# Nanobody replacements against a DUF7832 domain

The target is a DUF7832 domain-containing protein from Methylococcaceae.

Target sequence: MSYDQGYWHTDECSKQGLPEENAATHIAVYVLWCIKRNFLSDEMEQLDPEALRQVRGGQLSAAQYFENSMDWKFGEWCLNDAGNQFTLAYYDNYLADIYQYFPSIVYGKWSELDANSVTEFLDSKYLDFTQGKFRKKKPWWRFW

Starting nanobody, numbered sequentially along the chain: EVQLVESGGGLVQAGGSLRLSCVASGIDVEVSALAWYRQPPGNERDWVATIVGGLTGYADSVKGRFTVSRDNAKNTLYLQMNSLEPEDTATYYCWDHDREIWGQGTLVTVSS

Computed backbone of the complex, before any changes:
């Protein structure tokens, strides 16, 4: 199941007169946060380990990693259990939160954004999650 | 294998201080969401403090008296407890939120 894809936003990004590559900026920031928290699945860690090493070292942007290594698709297969538990509970709110608090990353140019402010905000939301302030959603396979 | 091992508990007079340690193995303390809980005798476990990235959160009953911190080089989580009260008497547990793993606990007894 996909949480988000860059391809879902290209039409609206283009209608606003922005480069299509900006369609995925908000997703790439979230992916960067997942990388920083070690939330990637074992499968994703093995998919393109050199590119991932370069993201962690600051030589490759998370925007380039998301496009080239993740095929602009962000879904449950990308994350481990901890990452998925939070993302299932929060991601719908993430889209509203970035419009409210970080409108510059919505279709924003990666080289111009303050990614650290967004990842610190996400750390704040994860802290709230650990304190039971969000309703946890079960993955569909756990109902049976 | 992930393990969390608490230490530093003991008997202390009211108003005193203790520092608890939780040595982790199999996880990276720097990037993990870690917490302290406590279980008073005959009661359920209560949340005390959590650390995520550079952020900390505290239960109202311990704010201003307790400080959670970590030493990434030693892969260790700390709880500095000041101005201890008899109500702080409990077994204190380290908790890894991401993996849902508990430590064994360390007993703190605060005498009046």
């Amino acid at each position: 199941m996909s949480y988000d894809q860059g391809y879902w936003h290209t039409d609206e990004c283009s209608k606003q007169g922005l480069p299509e590559e900006n369609a995925a900026t908000h997703i790439a920031v979230y992916v960067l946060w997942c990388i920083k928290r070690n939330f990637l699945s074992d499968e994703m860690e093995q998919l393109d380990p050199e590119a991932l090493r370069q993201v962690r070292g600051g030589q490759l942007s998370a925007a380039q990693y998301f496009e080239n290594s993740m095929d602009w698709k962000f879904g449950e297969w990308c994350l481990n259990d901890a990452g998925n538990q939070f993302t299932l509970a929060y991601y719908d709110n993430y889209l509203a939160d970035i419009y409210q608090y970080f409108p510059s990353i919505v279709y924003g140019k990666w080289s111009e954004l303050d990614a650290n402010s967004v990842t610190e905000f996400l750390d704040s939301k994860y802290l709230d999650f650990t304190q039971g302030k969000f309703r946890k959603k079960k993955p569909w396979w756990r109902f049976w | 294998e992930v393990q969390l091992v608490e230490s530093g508990g003991g008997l202390v007079q009211a108003g005193g201080s203790l520092r608890l340690s939780c040595v982790a193995s199999g996880i990276d303390v720097e990037v993990s969401a870690l917490a302290w809980y406590r279980q008073p005798p005959g009661n359920e476990r209560d949340w005390v403090a959590t650390i995520v990235g550079g952020l900390t959160g505290y239960a109202d009953s311990v704010k201003g008296r307790f400080t959670v911190s970590r030493d990434n080089a030693k892969n260790t989580l700390y709880l500095q407890m000041n101005s201890l009260e008899p109500e702080d008497t409990a077994t204190y547990y380290c908790w890894d939120h991401d993996r849902e793993i508990w430590g064994q606990g360390t007993l703190v007894t605060v005498s009046s």

Every structure and outcome here comes from computational prediction, and none is a laboratory measurement.

## CDR2 and the neighboring loops

The first mutant, G57D, replaces a CDR2 glycine that only grazes the target's Leu127 and Gln131. It is predicted to boost binding greatly and becomes the current lead. Asp57 rests against both residues, hydrogen-bonds to Gln131 and forms a salt bridge with target Lys133. The gain probably comes from placing a carboxylate within reach of these polar partners, where glycine offers no side chain.

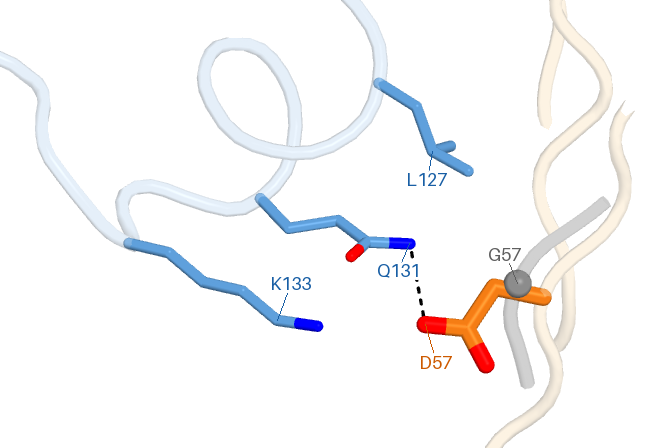
G57D is shown near Leu127, Gln131 and Lys133, with the old residue in gray, the new in orange and the target's residues in blue. These views use one predicted model apiece and draw its polar contacts as dashes; the text goes by what most predictions agree on, which may be fewer bonds.

In V31I+S32G+E100T, binder Val31 starts against target Arg37 and Asn38, with a backbone hydrogen bond to Arg37. Ser32 has no stable contact, and Glu100 brushes target Gln85. Predicted binding is essentially unchanged, so the lead stands. Ile31 reproduces the valine's contacts, Gly32 skims Arg37, Thr100 has no steady partner, and Asp57 loses its hydrogen bond to Gln131. The extra carbon at position 31 appears to find nothing new.

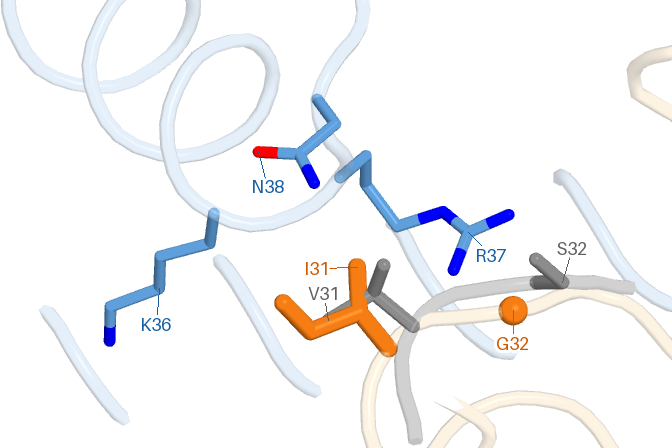
V31I and S32G are shown beside target Lys36, Arg37 and Asn38.

S32A+L55D alters the same free serine and a CDR2 leucine that lies on target Asp123 and Ser124. The pair is predicted to diminish binding sharply and is dropped. Ala32 just reaches Arg37, while Asp55 hydrogen-bonds to the Ser124 backbone but leaves Asp123. Binder Asp57 also loses its packing on Leu127, and binder His97 its hydrogen bond to target Tyr126. Repulsion between Asp55 and Asp123 is plausible, although neither replacement is tested alone.

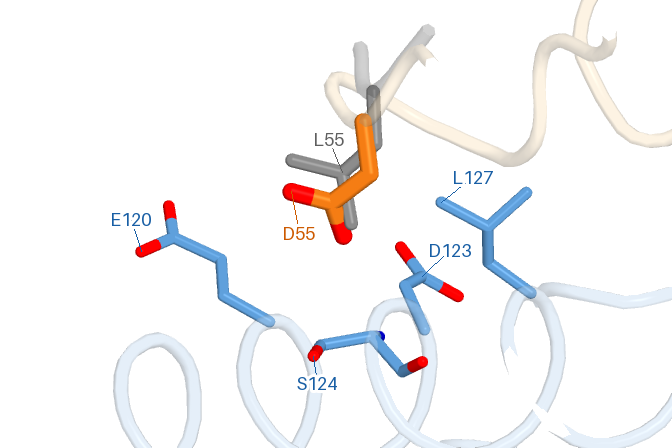
L55D is shown with target Glu120, Asp123, Ser124 and Leu127.

V31E+T56V+D57T changes the binder's valine on Arg37 and Asn38, a threonine at the edge of Leu127, and the aspartate paired with Lys133. This mutant is predicted to diminish binding severely and is not kept. No reliable binding arrangement emerges, so its contacts cannot be read. Threonine cannot form the salt bridge, which may account for part of the loss.

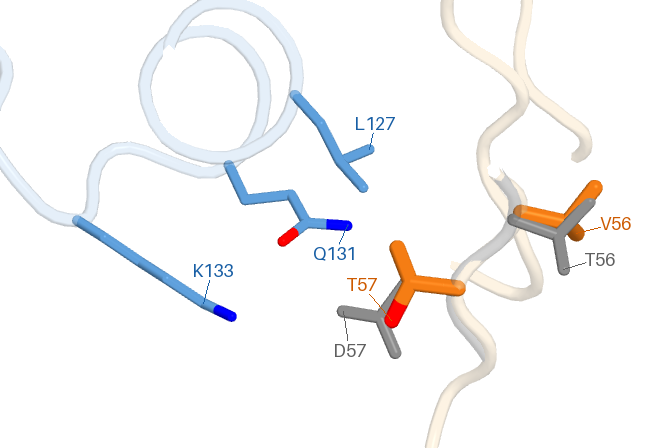
D57T and T56V are laid onto the earlier design's pose near target Leu127, Gln131 and Lys133.

T50K+T56I replaces two CDR2 threonines, of which Thr50 sits against target Leu127 and Thr56 touches it only lightly. Together they are predicted to diminish binding greatly, and the lead is retained. Again the nanobody has no dependable placement. A long, charged lysine may fit poorly against the leucine, but Ile56 could also contribute.

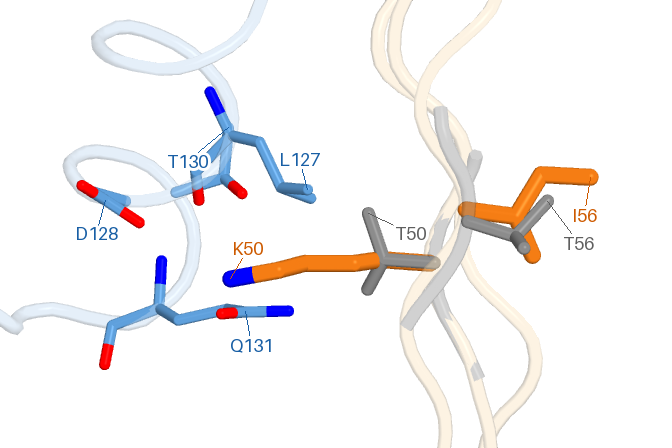
T50K and T56I are superimposed on the earlier design's pose beside target Leu127, Asp128, Thr130 and Gln131.

G53A+D98S involves a CDR2 glycine that grazes target Asp123 and a CDR3 aspartate that contacts target Ala82 and hydrogen-bonds to Tyr126. The combination is predicted to diminish binding steeply and is set aside. Its modelled position is too uncertain to assign contacts. Serine is shorter than aspartate and uncharged, so it may fail to hold the tyrosine's hydroxyl.

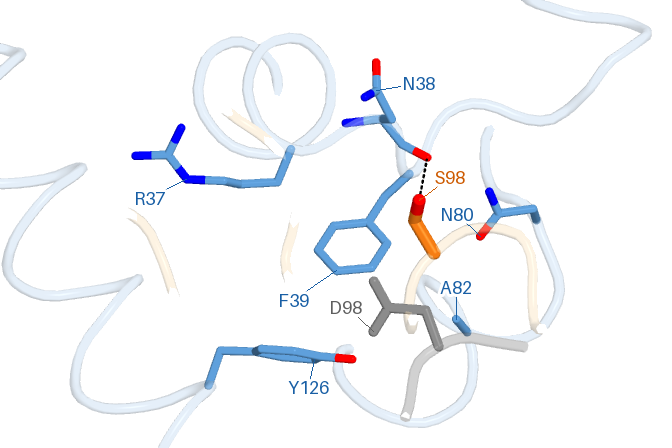
D98S is shown with target Arg37, Asn38, Phe39, Asn80, Ala82 and Tyr126.

## The surface around Arg37 and Asp123

V31P+G53A+G54S changes binder Val31, which lies on Arg37 and Asn38, along with Gly53 at the fringe of Asp123 and Gly54, which has no stable contact. The mutant is predicted to boost binding, and all three replacements enter the current lead. Pro31 keeps the valine's contacts, Ala53 now rests on Asp123, and Ser54 remains free. The added methyl and stiffer loops may both help. Since Ala53 is accommodated here, D98S becomes the likelier cause of the previous mutant's loss.

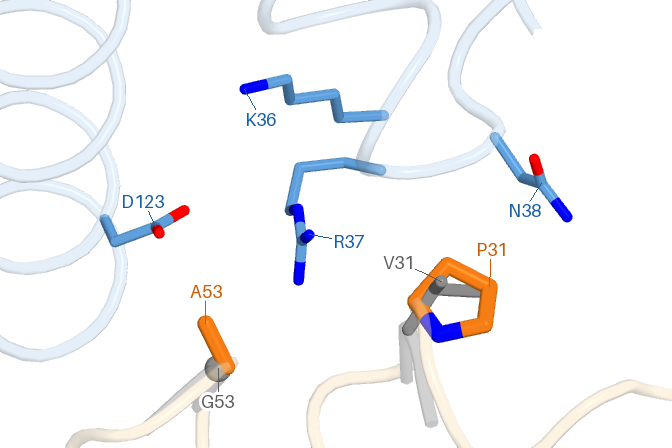
V31P and G53A are shown with target Lys36, Arg37, Asn38 and Asp123.

P31T+V52L+H97I touches all three CDRs. In the lead, Pro31 meets Arg37 and Asn38, Val52 covers target Tyr126 and Leu127, and His97 hydrogen-bonds to Tyr126 while lying against target Phe129 and Thr130. These replacements are predicted to diminish binding markedly and are discarded. Ile97 retains only Thr130, Leu52 trades Tyr126 for Arg37 and Asp123, and binder Ala53 and Asp98 leave Asp123 and Ala82, respectively. Thr31 gains a hydrogen bond to Asn38 and Asp98 a salt bridge to Arg37, but these seem not to offset the looser hold on Tyr126.

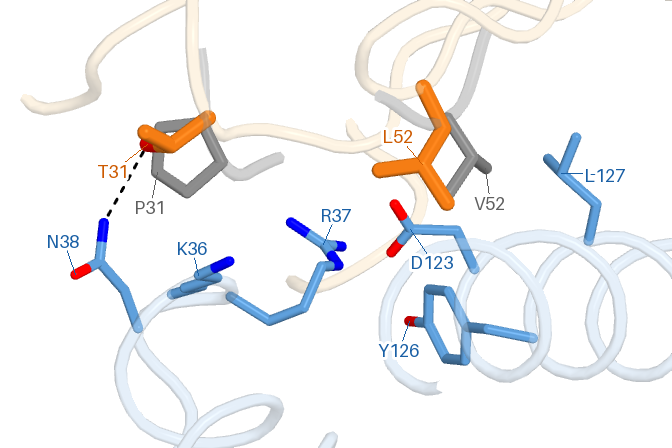
V52L and P31T are shown among target Lys36, Arg37, Asn38, Asp123, Tyr126 and Leu127.

## The rim near Gln85 and Asn38

V29I+E100K alters two binder residues with no steady target contact in the current lead. It is predicted to boost binding, and both replacements are carried forward. Ile29 stays off the target and Lys100 only brushes Gln85, while the salt bridge from Asp57 to Lys133, which the preceding lead lacks, reappears. The local contacts do not explain the gain, though a charge reversal could suit this acid-rich target.

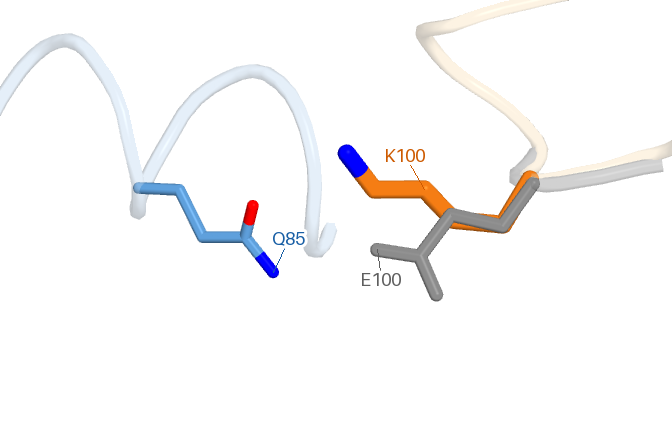
E100K is shown next to target Gln85.

R99E reverses the charge of a CDR3 arginine that lightly touches target Asn38. The replacement is predicted to diminish binding, so Arg99 stays. Glu99 finds no stable partner, and binder His97 loses contact with Phe129. A negative charge beside Asp98 may unsettle the loop or be disfavored by the target's overall charge.

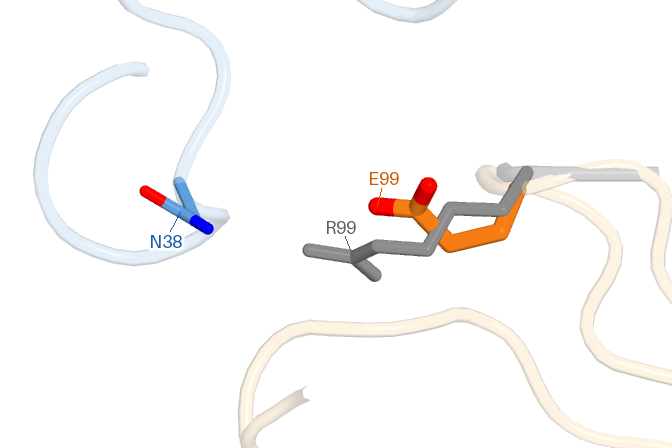
R99E is shown next to target Asn38.

## The Leu127 contact and CDR1

T50V exchanges the hydroxyl of binder Thr50, which sits on Leu127, for a methyl group. This is predicted to diminish binding, and the lead keeps threonine. Val50 still contacts Leu127 and adds target Gln131, so lost packing does not explain the result. Because the two side chains are similar in shape, the hydroxyl itself probably matters.

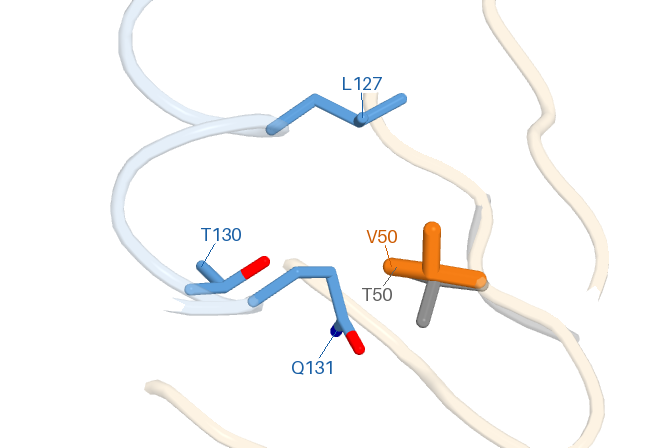
T50V is shown with target Leu127, Thr130 and Gln131.

P31V+R99F restores the starting residue where Pro31 lies on Arg37 and Asn38, and replaces the binder arginine at the edge of Asn38. The mutant is predicted to diminish binding and is not adopted. Val31 keeps the packing and adds a backbone hydrogen bond to Arg37, Phe99 has no steady contact, and binder Val52 loses the contact it now makes with Asp123. Either the missing proline ring or the missing positive charge could be responsible.

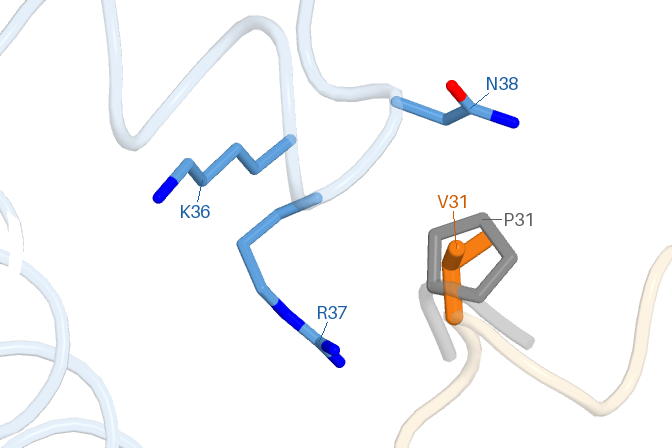
P31V is shown beside target Lys36, Arg37 and Asn38.

P31T changes only the CDR1 proline resting on Arg37 and Asn38. On its own, it is predicted to diminish binding, and Pro31 remains. Thr31 touches the same two target residues, but Val52 again loses Asp123. Proline's advantage may therefore lie in restraining the backbone and helping to position the adjacent loop.

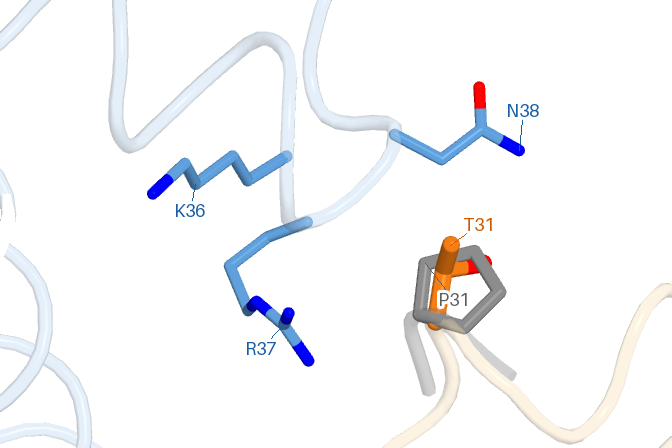
P31T is shown with target Lys36, Arg37 and Asn38.

## CDR3 and the Tyr126 helix

D98S+K100S removes the binder aspartate that contacts Ala82 and hydrogen-bonds to Tyr126, together with the lysine skimming Gln85. The pair is predicted to diminish binding greatly, leaving the current lead in place. Ser98 makes only glancing contacts with target Arg37, Phe39, Asn80 and Ala82, and Ser100 has no stable partner. His97 also loses both its hydrogen bond to Tyr126 and its contact with Phe129. Both D98S mutants fare poorly, suggesting that Asp98 anchors CDR3, although it is never replaced alone.

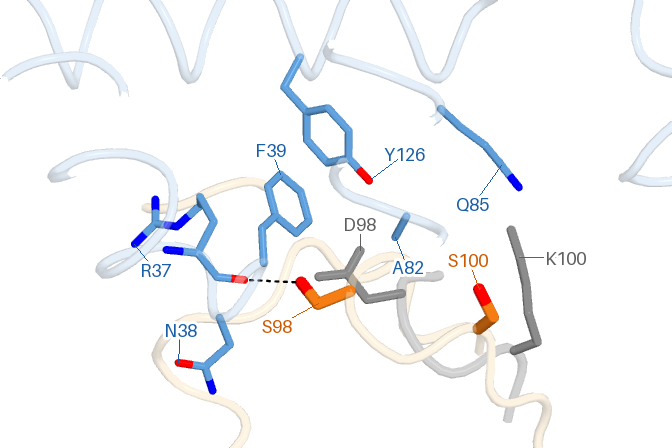
D98S and K100S are shown with target Arg37, Asn38, Phe39, Ala82, Gln85 and Tyr126.

R99K substitutes another basic residue for the binder arginine that grazes Asn38. Binding is predicted to stay about the same, and the lead keeps Arg99. Lys99 has no steady target contact. Taken with R99E, this suggests that charge matters more here than touching Asn38.

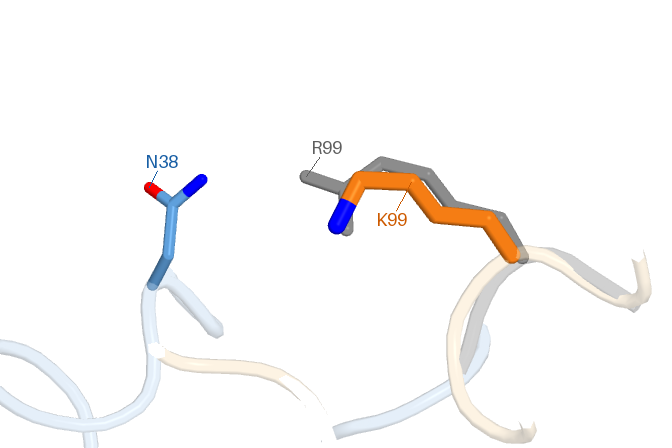
R99K is shown near target Asn38.

A33S+T50S+A53S places serines where binder Ala33, Thr50 and Ala53 rest on target Tyr126, Leu127 and Asp123, respectively. This set is predicted to diminish binding sharply and is not retained. Ser33 still meets Tyr126 and Ser53 gains a hydrogen bond to Asp123, but Ser50 only skims Leu127 and Gln131. His97 loses its Tyr126 hydrogen bond and its Phe129 contact. Weaker nonpolar packing and the cost of burying hydroxyls may outweigh the new bond.

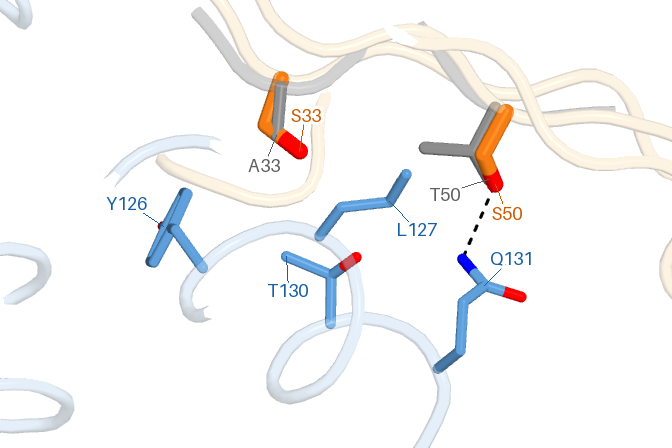
T50S and A33S are shown with target Tyr126, Leu127, Thr130 and Gln131.

A53Y puts an aromatic ring in place of the binder methyl that rests on Asp123. It is predicted to diminish binding greatly, so alanine stays. Tyr53 lies against target Arg37 instead, and Val52 also loses Asp123. The ring is probably too large for this site and shifts CDR2 away from the aspartate.

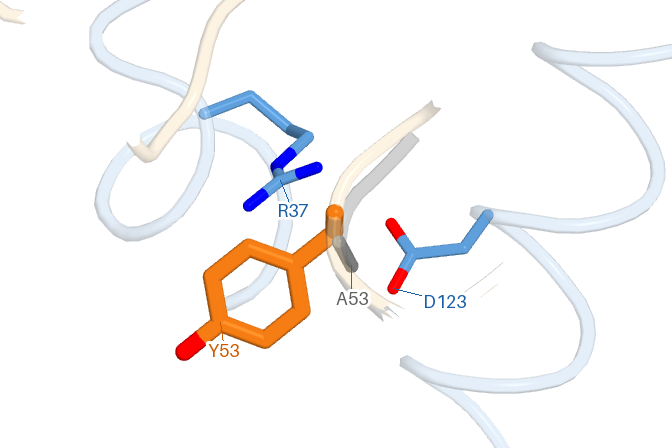
A53Y is shown with target Arg37 and Asp123.

## What the target favors

The best design overall carries V29I+V31P+G53A+G54S+G57D+E100K and is predicted to bind far better than the starting nanobody, with a confidently modelled interface.

Final sequence: EVQLVESGGGLVQAGGSLRLSCVASGIDIEPSALAWYRQPPGNERDWVATIVASLTDYADSVKGRFTVSRDNAKNTLYLQMNSLEPEDTATYYCWDHDRKIWGQGTLVTVSS

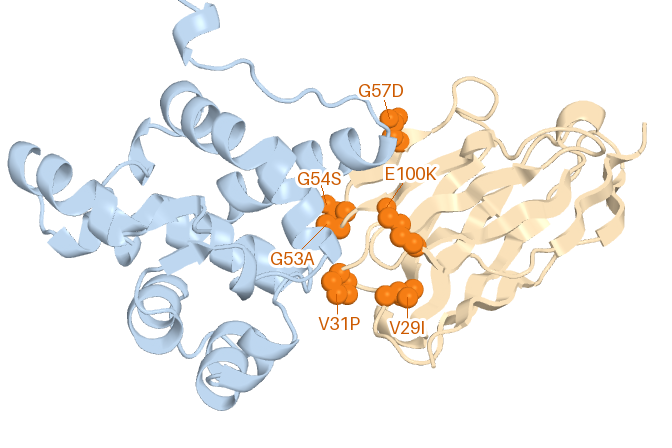
The final complex is shown with the target in pale blue, the binder in pale orange and side chains that differ from the start as orange spheres.

The predictions favor a close fit along the target helix from Asp123 to Gln131. Binder His97 and Asp98 both hydrogen-bond to Tyr126, while compact side chains at Ala33, Thr50, Val52 and Ala53 cover Tyr126, Leu127 and Asp123. Position 50 does best with threonine, which supplies both a methyl and a hydroxyl. Leu55 lies on Asp123 and Ser124, and framework Trp47 on Gln131. The clearest single gain is an aspartate at position 57, within reach of target Lys133.

At the rim, the predictions favor proline at binder position 31 against Arg37 and Asn38, next to a salt bridge from binder Glu30 to Arg37. They also favor a basic residue at position 99 and possibly at 100. They disfavor bulk at position 53, negative charge at 99 and probably at 55, and combinations that gain a polar contact while giving up hydrogen bonds to Tyr126.